# Minibinder variants against a 2-polyprenylphenol hydroxylase-like oxidoreductase

Target, from Pseudomonadota: MSLFRFLKSSSNRVTINPSGVSFSVKPGQSILEAGLAAGYAMPHSCTVGTCGTCKCKLQQGRIRELSNFAYILNGQELKDGVILTCQAALKSDVTLSVPDFEIKKLTPPEDFDGQIVAIEDLTHDTKRVRIKLDRPIHFDAGQYVQIHHEAIYGARSYSFAMAPKDAGCREIDLFIRHVPGGEFTGMLFDGKLDQGTVKVHGPAGNFWLREGLGPIVCVAGGSGLAPIVSLLEQAAKSSQGRPCVMFFGARTREDLYCLDRINEIEKSWDSPFKFIPVLSNEPEDSDWTGMRGFVNSAIESAASQYLSGETQVYVCGPPPMIDAVSETVGALGVTANNIHADKFLDASHGLSRHN

Starting binder: QESYFENLFKIIERMIDFDEERGLTSNPEELRRIVEEMKEAYRQGNGRKLLELLEQLIEQTDPDSEFHRYLEKQKRFWDENGLVGDGGPYREI

Predicted complex (target, then binder):
């Protein structure tokens, strides 16, 4: 009986079919948590039973429900043996069916001490914030970090605004848009974060360039430019052989930024590359000769030749913009599995526009 | 697949209905009104208001209920992952 603590050494295994991926799950640990800790790209968008992305079918074995599945899953799902991996611990070895499991190893998240070393204006309401870390961070382009500041309740999430380096990054850049009434962004825009210290947790997120042979269509709105620039700067380092069209939806010309970096991506791209800014509220008497309106409308007129079942779409910005873009490209032949989205809520000015 | 927030609102509505049918909530109409305000805050991209409304739901649920525990889990998840802040930007996952 010297082993009444043997429960901590007693583990069960998950096996995911048909991929064959397998990992240990500690007593009381969720399947999702264990898979992520092992560095696997486990299907999820949340960890709390809500989004449904972690749903899969239990083939063999027994689980412990960490939340009551009857409140969350419908009757047919319960009958079919669907589980939520984020809310399931093991009672035995388990096999799961995840037919489209993506075999990709990710960097597990870590905690870093950070110092804000530069703050630069990008637009009237968006700043580039550079943070120096106590050691290098490794990430996939398109991922994000969580920022804690001692004066602020809770974390704030911001995408890496730059490509990773193989040796890791000791400095990271974030694009941070002012949010009216926002505590963190209010301090930033009031100049109260200059030279400040933060805690950084990451990397996190499931937004990255997938393998493929078809065209790449990127759509950015607001600070959603950050993960798009991160993704495309990394992709430009190697031969893609894939045409790319990048849309940047903004209200006015003055809301466009990073144009020099986008130009460098275009110059480095080894296949056709188009950059298409789209302005939703540029004055009619402006000398703007580019596209006007919303990005979802611009996609059909300017990129329809690239839209098919082989096309991958990467969209980041306000939820209304993402919803409109996803509907438009889906209607034009892009499959749901090829639409990758990273939504930001933006509290500015009530209802978000589609840019 | 529906978004996290679309599913959140549906699950909350289901939990209100479930608890009302069992006599476990004293004010189901007020809870539903708060949910409708949450949907509007979400459409507006108003994360600060969305967080305030979630806190109102938590306050008005029985601390020993599954519904309360579910709501607390959502709030903790928002805070820990920077999804919804009190007036700050957040990501939908």
């Amino acid at each position: 009986m010297s082993l009444f603590r043997f429960l901590k050494s007693s583990s069960n295994r998950v096996t995911i079919n048909p991929s064959g991926v397998s990992f240990s799950v500690k007593p009381g640990q969720s399947i999702l948590e264990a898979g992520l800790a092992a560095g696997y790209a486990m299907p999820h968008s949340c960890t709390v039973g809500t989004c449904g992305t972690c749903k899969c079918k239990l083939q063999q074995g027994r689980i412990r429900e960490l939340s009551n599945f009857a409140y969350i899953l419908n009757g047919q799902e319960l009958k079919d043996g669907v589980i939520l991996t984020c809310q399931a611990a093991l009672k035995s070895d388990v096999t799961l069916s995840v037919p489209d499991f993506e075999i990709k190893k990710l960097t597990p998240p870590e905690d870093f001490d950070g110092q804000i070393v530069a703050i630069e204006d990008l637009t009237h309401d968006t700043k580039r914030v550079r943070i120096k870390l106590d050691r290098p961070i490794h990430f996939d382009a398109g991922q994000y970090v969580q920022i804690h500041h001692e004066a602020i309740y809770g974390a704030r999430s911001y995408s890496f605004a730059m490509a990773p380096k193989d040796a890791g990054c000791r400095e990271i850049d974030l694009f941070i848009r002012h949010v009216p009434g926002g505590e963190f962004t209010g301090m930033l825009f009031d100049g109260k974060l200059d030279q400040g210290t933060v805690k950084v947790h990451g990397p996190a997120g499931n937004f990255w360039l997938r393998e493929g042979l078809g065209p790449i269509v990127c759509v950015a709105g607001g600070s959603g430019l950050a993960p798009i620039v991160s993704l495309l700067e990394q992709a430009a380092k190697s031969s893609q052989g894939r045409p790319c069209v990048m849309f940047f939806g903004a209200r006015t010309r003055e809301d466009l930024y990073c144009l020099d970096r986008i130009n460098e991506i275009e110059k480095s791209w080894d296949s056709p590359f188009k950059f298409i800014p789209v302005l939703s509220n540029e004055p009619e008497d402006s000398d703007w000769t580019g596209m006007r309106g919303f990005v979802n409308s611009a996609i059909e007129s300017a990129a329809s030749q690239y839209l098919s079942g082989e096309t991958q779409v990467y969209v980041c910005g306000p939820p209304p913009m993402i919803d409109a873009v996803s509907e438009t490209v889906g209607a034009l032949g892009v499959t749901a599995n090829n639409i990758h989205a990273d939504k930001f809520l933006d509290a500015s000015h009530g209802l978000s526009r589609h840019n | 697949q529906e978004s996290y927030f679309e599913n959140l609102f549906k699950i909350i509505e289901r939990m209100i209905d479930f608890d009302e049918e069992r006599g476990l909530t004293s004010n189901p109409e007020e809870l539903r009104r708060i949910v409708e305000e949450m949907k509007e805050a979400y459409r507006q991209g108003n994360g600060r208001k969305l967080l305030e409304l979630l806190e109102q739901l938590i306050e008005q649920t029985d601390p020993d209920s599954e519904f309360h525990r579910y709501l607390e889990k959502q709030k903790r998840f928002w805070d820990e992952n920077g999804l919804v802040g009190d007036g700050g930007p957040y990501r939908e996952i």

Binder helices 1 and 4 meet the target around C46–C51 and S67–Y71, while the binder's tail runs past Y158 to D342–L345. All structures and binding effects here are computed, not measured. Each variant is compared with the template, the best design so far, which stays unless replaced. Mutated positions are always the binder's.

## 1. Positions 80, 82 and 93

The mutations are E to P at position 80, G to F at 82 and I to E at 93. E80 and G82 graze target A155; I93 rests on target S45 and C46.

The variant ranks worse. F82 reaches target L345 and E93 moves to target R177, but the binder shifts, losing hydrogen bonds to target Q146 and A155. Proline may distort helix 4.

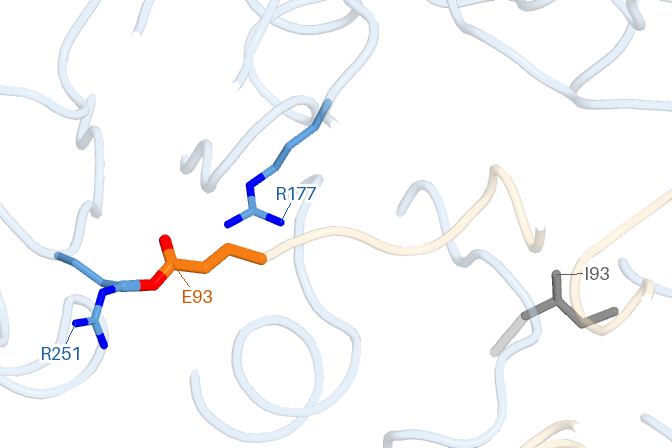
I to E at position 93 near target R177 and R251, with old side chains gray, new ones orange and target residues blue. Here and below, any dashes link polar atoms that lie close in one sampled model; the text counts only contacts that most of the models share.

## 2. Positions 3, 7 and 44

This variant changes S to E at position 3, N to L at 7 and Q to F at 44. N7 contacts target T50 and hydrogen-bonds to the C51 backbone; the others make only glancing contact.

Predicted affinity decreases sharply. L7 keeps the packing without the bond, and F44 meets target L351. E3 pairs with target K343 but approaches D323, where repulsion may contribute.

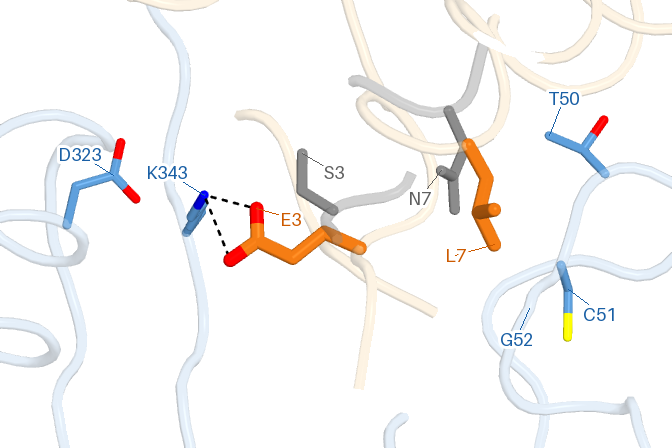
N to L at position 7 and S to E at 3, with target T50, C51, D323 and K343.

## 3. Positions 4, 74 and 87

Here Y becomes F at position 4, Q becomes N at 74 and G becomes Y at 87. Y4 lies against target C46, T50 and C51, Q74 hydrogen-bonds to target V48 and T50, and G87 skims target V179.

The predicted effect is neutral. F4 preserves the packing, suggesting the hydroxyl is dispensable. The shorter N74 retains only the T50 bond, and Y87 makes little contact.

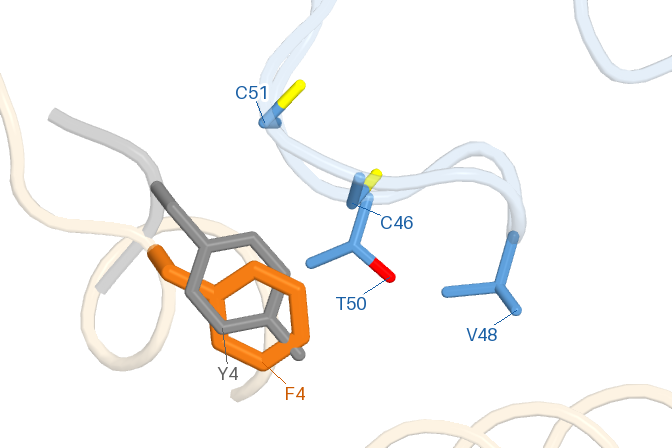
Y to F at position 4, with target C46, V48, T50 and C51.

## 4. Positions 4, 66 and 91

The mutations are Y to E at position 4, E to D at 66 and R to K at 91. Y4 covers the target's C46–C51 loop, and E66 contacts target N68 and Y71. R91 lies against target Y144 and F344, bonding to S159 and D342.

The variant ranks much lower. The binder shifts, E4 keeps only C51, D66 keeps only Y71, and K91 has no stable partner. Losing the aromatic ring or arginine's flat, multiply bonding tip could each be responsible.

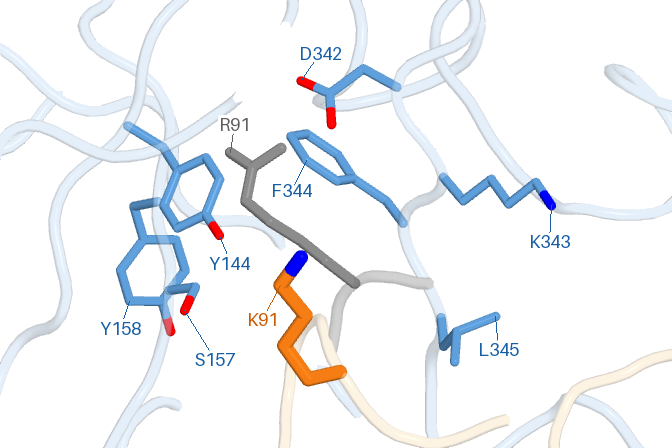
R to K at position 91, with target Y144, D342 and F344.

## 5. Positions 7, 18 and 66

This variant changes N to R at position 7, F to I at 18 and E to D at 66. N7 bonds to the target's C51 backbone, F18 touches target Y71, and E66 contacts target N68 and Y71.

Predicted affinity increases, and this becomes the template. I18 and D66 keep those partners, while binder D19 now packs and hydrogen-bonds with Y71, possibly fitting the ring better. R7 packs without the C51 bond, so losing that bond alone is unlikely to explain variant 2.

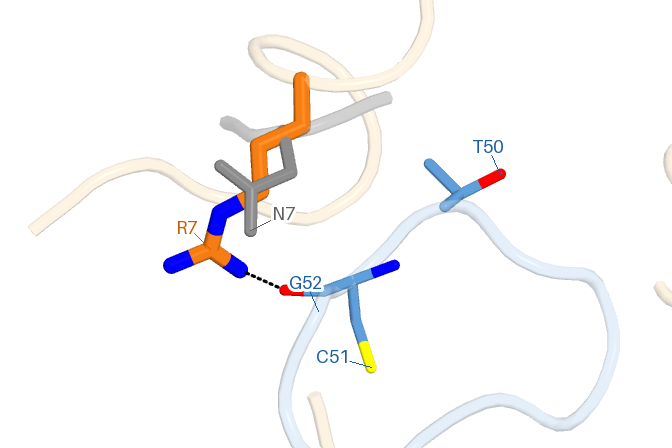
N to R at position 7, with target T50, C51 and G52.

## 6. Positions 19, 89 and 90

Here D becomes E at position 19, P becomes Y at 89 and Y becomes G at 90. D19 bonds to target Y71, P89 touches target Y158, and Y90 packs and pairs backbones with target L345.

The ranking is essentially unchanged. E19 loses its contact and G90 keeps only the backbone bond. Y89 extends to target V179, L345 and D346, perhaps compensating.

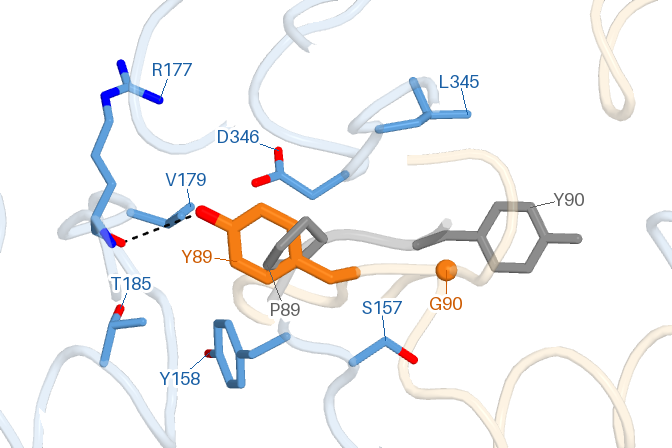
P to Y at position 89 and Y to G at 90, with target Y158, V179, L345 and D346.

## 7. Positions 15, 66 and 77

The mutations are M to A at position 15, D to P at 66 and F to W at 77. M15 and D66 flank target Y71, D66 also bonds to target N68, and F77 covers target C46 and V48.

The combination is predicted to be tolerated, without gain. P66 loses N68, and W77 finds no new partner. A15 still touches Y71, joined by binder I11 and F67, perhaps because alanine leaves room.

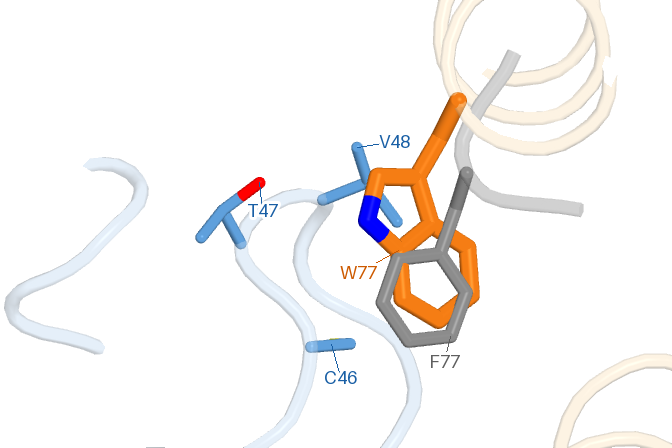
F to W at position 77, with target C46, T47 and V48.

## 8. Positions 45, 86 and 90

This variant changes G to I at position 45, D to L at 86 and Y to I at 90. G45 grazes target A347, D86 sits beside the like-charged target E183, and Y90 contacts target L345.

Predicted affinity holds steady. I45 packs along the target's L345–L351 stretch, L86 moves to target Y153, and I90 keeps L345. The contacts do not explain why extra packing and less repulsion bring no gain.

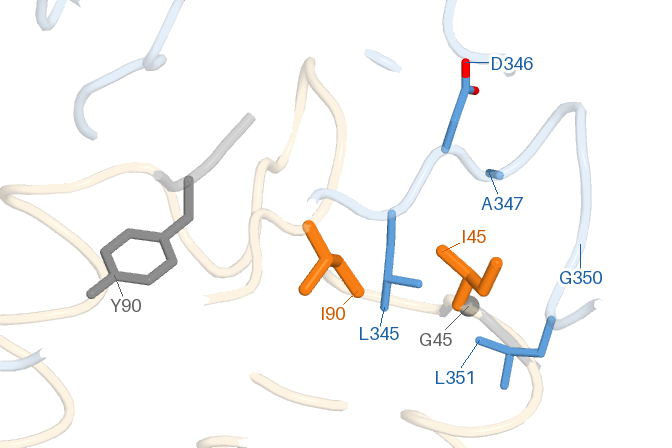
Y to I at position 90 and G to I at 45, with target L345, A347 and L351.

## 9. Positions 44, 75 and 89

Here Q becomes N at position 44, K becomes E at 75 and P becomes Y at 89. Of the original residues, only P89 holds a stable contact, with target Y158.

The variant ranks level with the template. N44 and E75 remain largely free. Y89 adds target V179, T185 and a bond to the R177 backbone, possibly offset by a lost backbone bond to target K343.

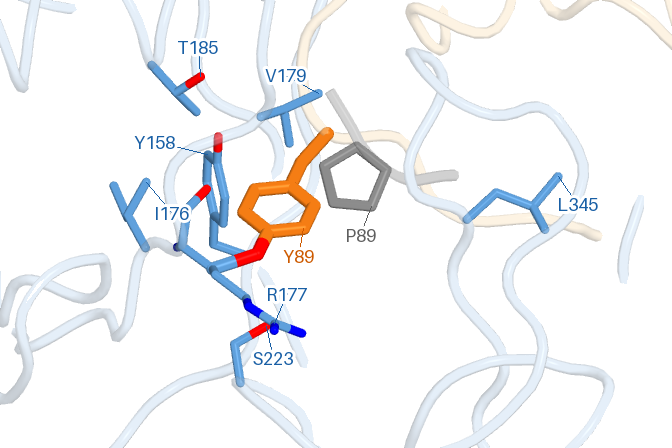
P to Y at position 89, with target Y158, R177, V179 and T185.

## 10. Positions 45, 79 and 92

The mutations are G to R at position 45, D to A at 79 and E to V at 92. G45 skims target A347, D79 hydrogen-bonds to target Y153, and E92 pairs backbones with target K343.

The predicted effect is negligible. V92 adds packing against target P319 and K343–L345. Against that, A79 loses the Y153 bond and R45 approaches the like-charged target R353, so effects may cancel.

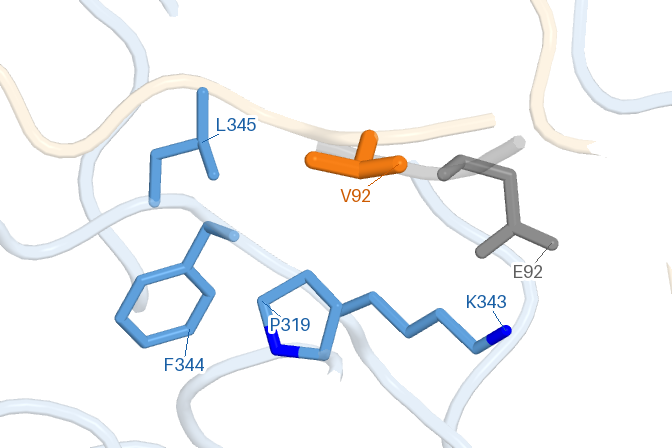
E to V at position 92, with target P319, K343, F344 and L345.

## 11. Positions 4, 15 and 92

This variant changes Y to F at position 4, M to A at 15 and E to V at 92. In the template, these residues contact target T50, Y71 and the K343 backbone, respectively.

The variant ranks higher and becomes the template. F4 covers target C46, V48 and T50, V92 rests on target L345, and binder I11 and F67 again join A15 at Y71. Improved nonpolar packing is a plausible cause. Each mutation appeared earlier in a neutral variant, and none can be credited alone.

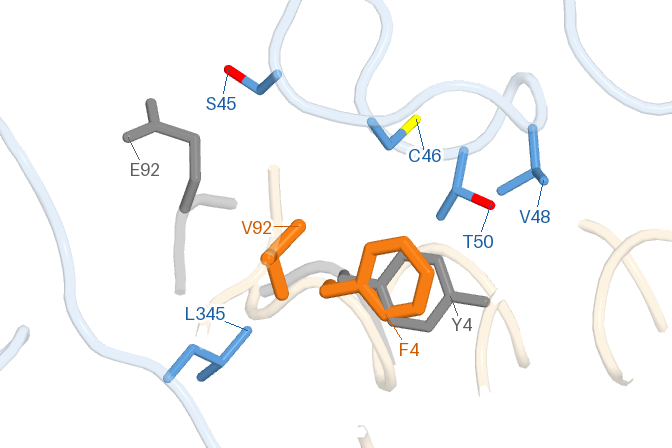
E to V at position 92 and Y to F at 4, with target C46, V48, T50 and L345.

## 12. Positions 1, 45 and 77

Here Q becomes S at position 1, G becomes R at 45 and F becomes Y at 77. Q1 and G45 graze target D323 and A347, respectively; F77 covers target C46 and V48.

Predicted affinity scarcely moves. S1 bonds to D323, R45 meets target L351 and Y77 adds target T47. Binder R91 loses some packing, perhaps balancing these additions.

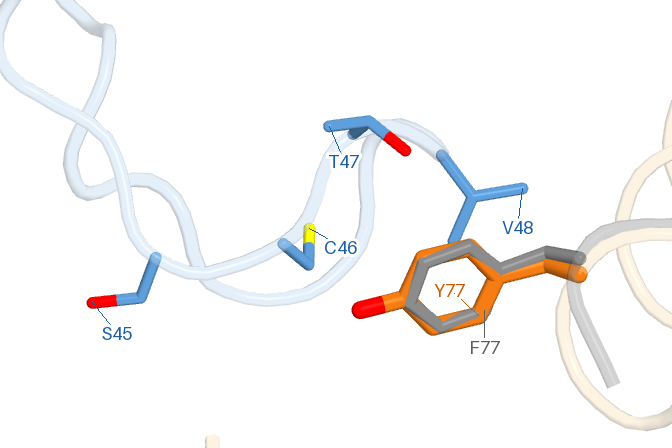
F to Y at position 77, with target C46, T47 and V48.

## 13. Positions 15, 70 and 86

The mutations are A to I at position 15, Y to A at 70 and D to E at 86. A15 touches target Y71, Y70 hydrogen-bonds to target T50, and D86 neighbours target E183.

The combination is predicted to be severely damaging. The binder cannot be placed reliably, so its contacts are unknown. Removing the Y70 ring may leave a cavity, or branched I15 may crowd Y71.

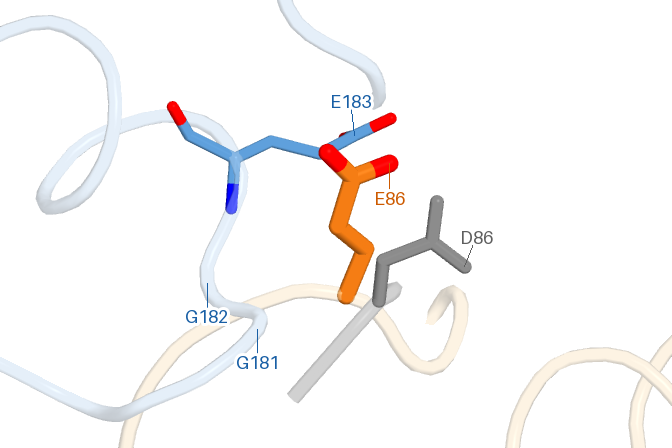
D to E at position 86, overlaid on the template's pose, with target G181, G182 and E183.

## 14. Positions 14, 42 and 81

This variant changes R to M at position 14, Y to H at 42 and N to T at 81. R14 lies against target Y71 and bonds to the backbone of A70 and L73. Y42 touches target A347, and N81 bonds to target Q146.

The predicted effect is strongly negative. M14 keeps Y71 but cannot donate those hydrogen bonds, H42 and T81 make only slight contact, and binder D19 loses its Y71 bond. The lost polar anchors probably contribute.

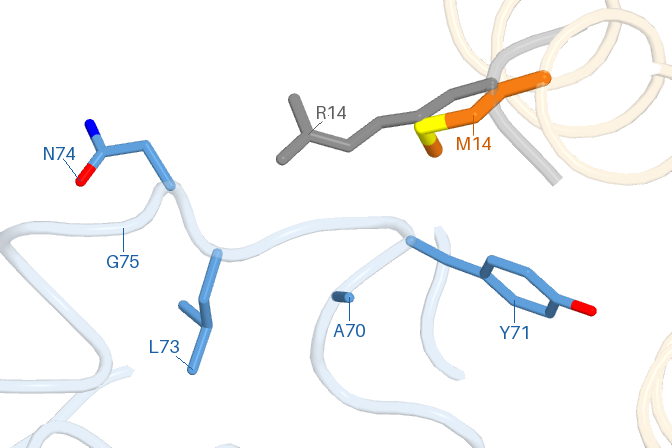
R to M at position 14, with target A70, Y71 and L73.

## The final design

Variant 11 is the overall best, ranking far above the start with a confidently predicted interface. It carries F4, R7, A15, I18, D66 and V92.

Final binder: QESFFERLFKIIERAIDIDEERGLTSNPEELRRIVEEMKEAYRQGNGRKLLELLEQLIEQTDPDSDFHRYLEKQKRFWDENGLVGDGGPYRVI

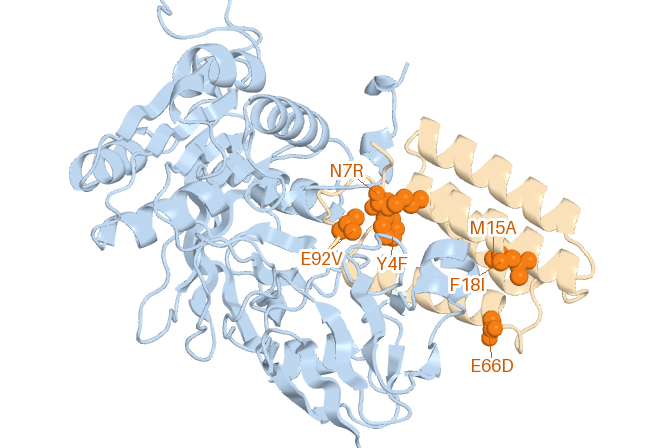
The final complex, with the target pale blue, the binder pale orange and side chains that differ from the start as orange spheres.

## What the predictions favor

Because mutations came in groups, these preferences are inferences. The target's C46–C51 loop favors aromatic cover from binder positions 4 and 77, with Y70 and a side-chain amide at 74 bonding to target T50. Target Y71 suits a close nonpolar surround from binder I11, A15, I18 and F67, edged by D19 and D66.

The likely polar anchors are binder R14 against the target backbone near Y71, N81 at target Q146, and R91 at target D342. Target L345 suits backbone pairing at binder position 90 and a small hydrophobic residue at 92.

The predictions argue against acidic residues at binder positions 3 and 4, proline at 80, and replacing R14, Y70 or R91. Larger side chains at 45, 77 and 89 are tolerated but show no predicted benefit.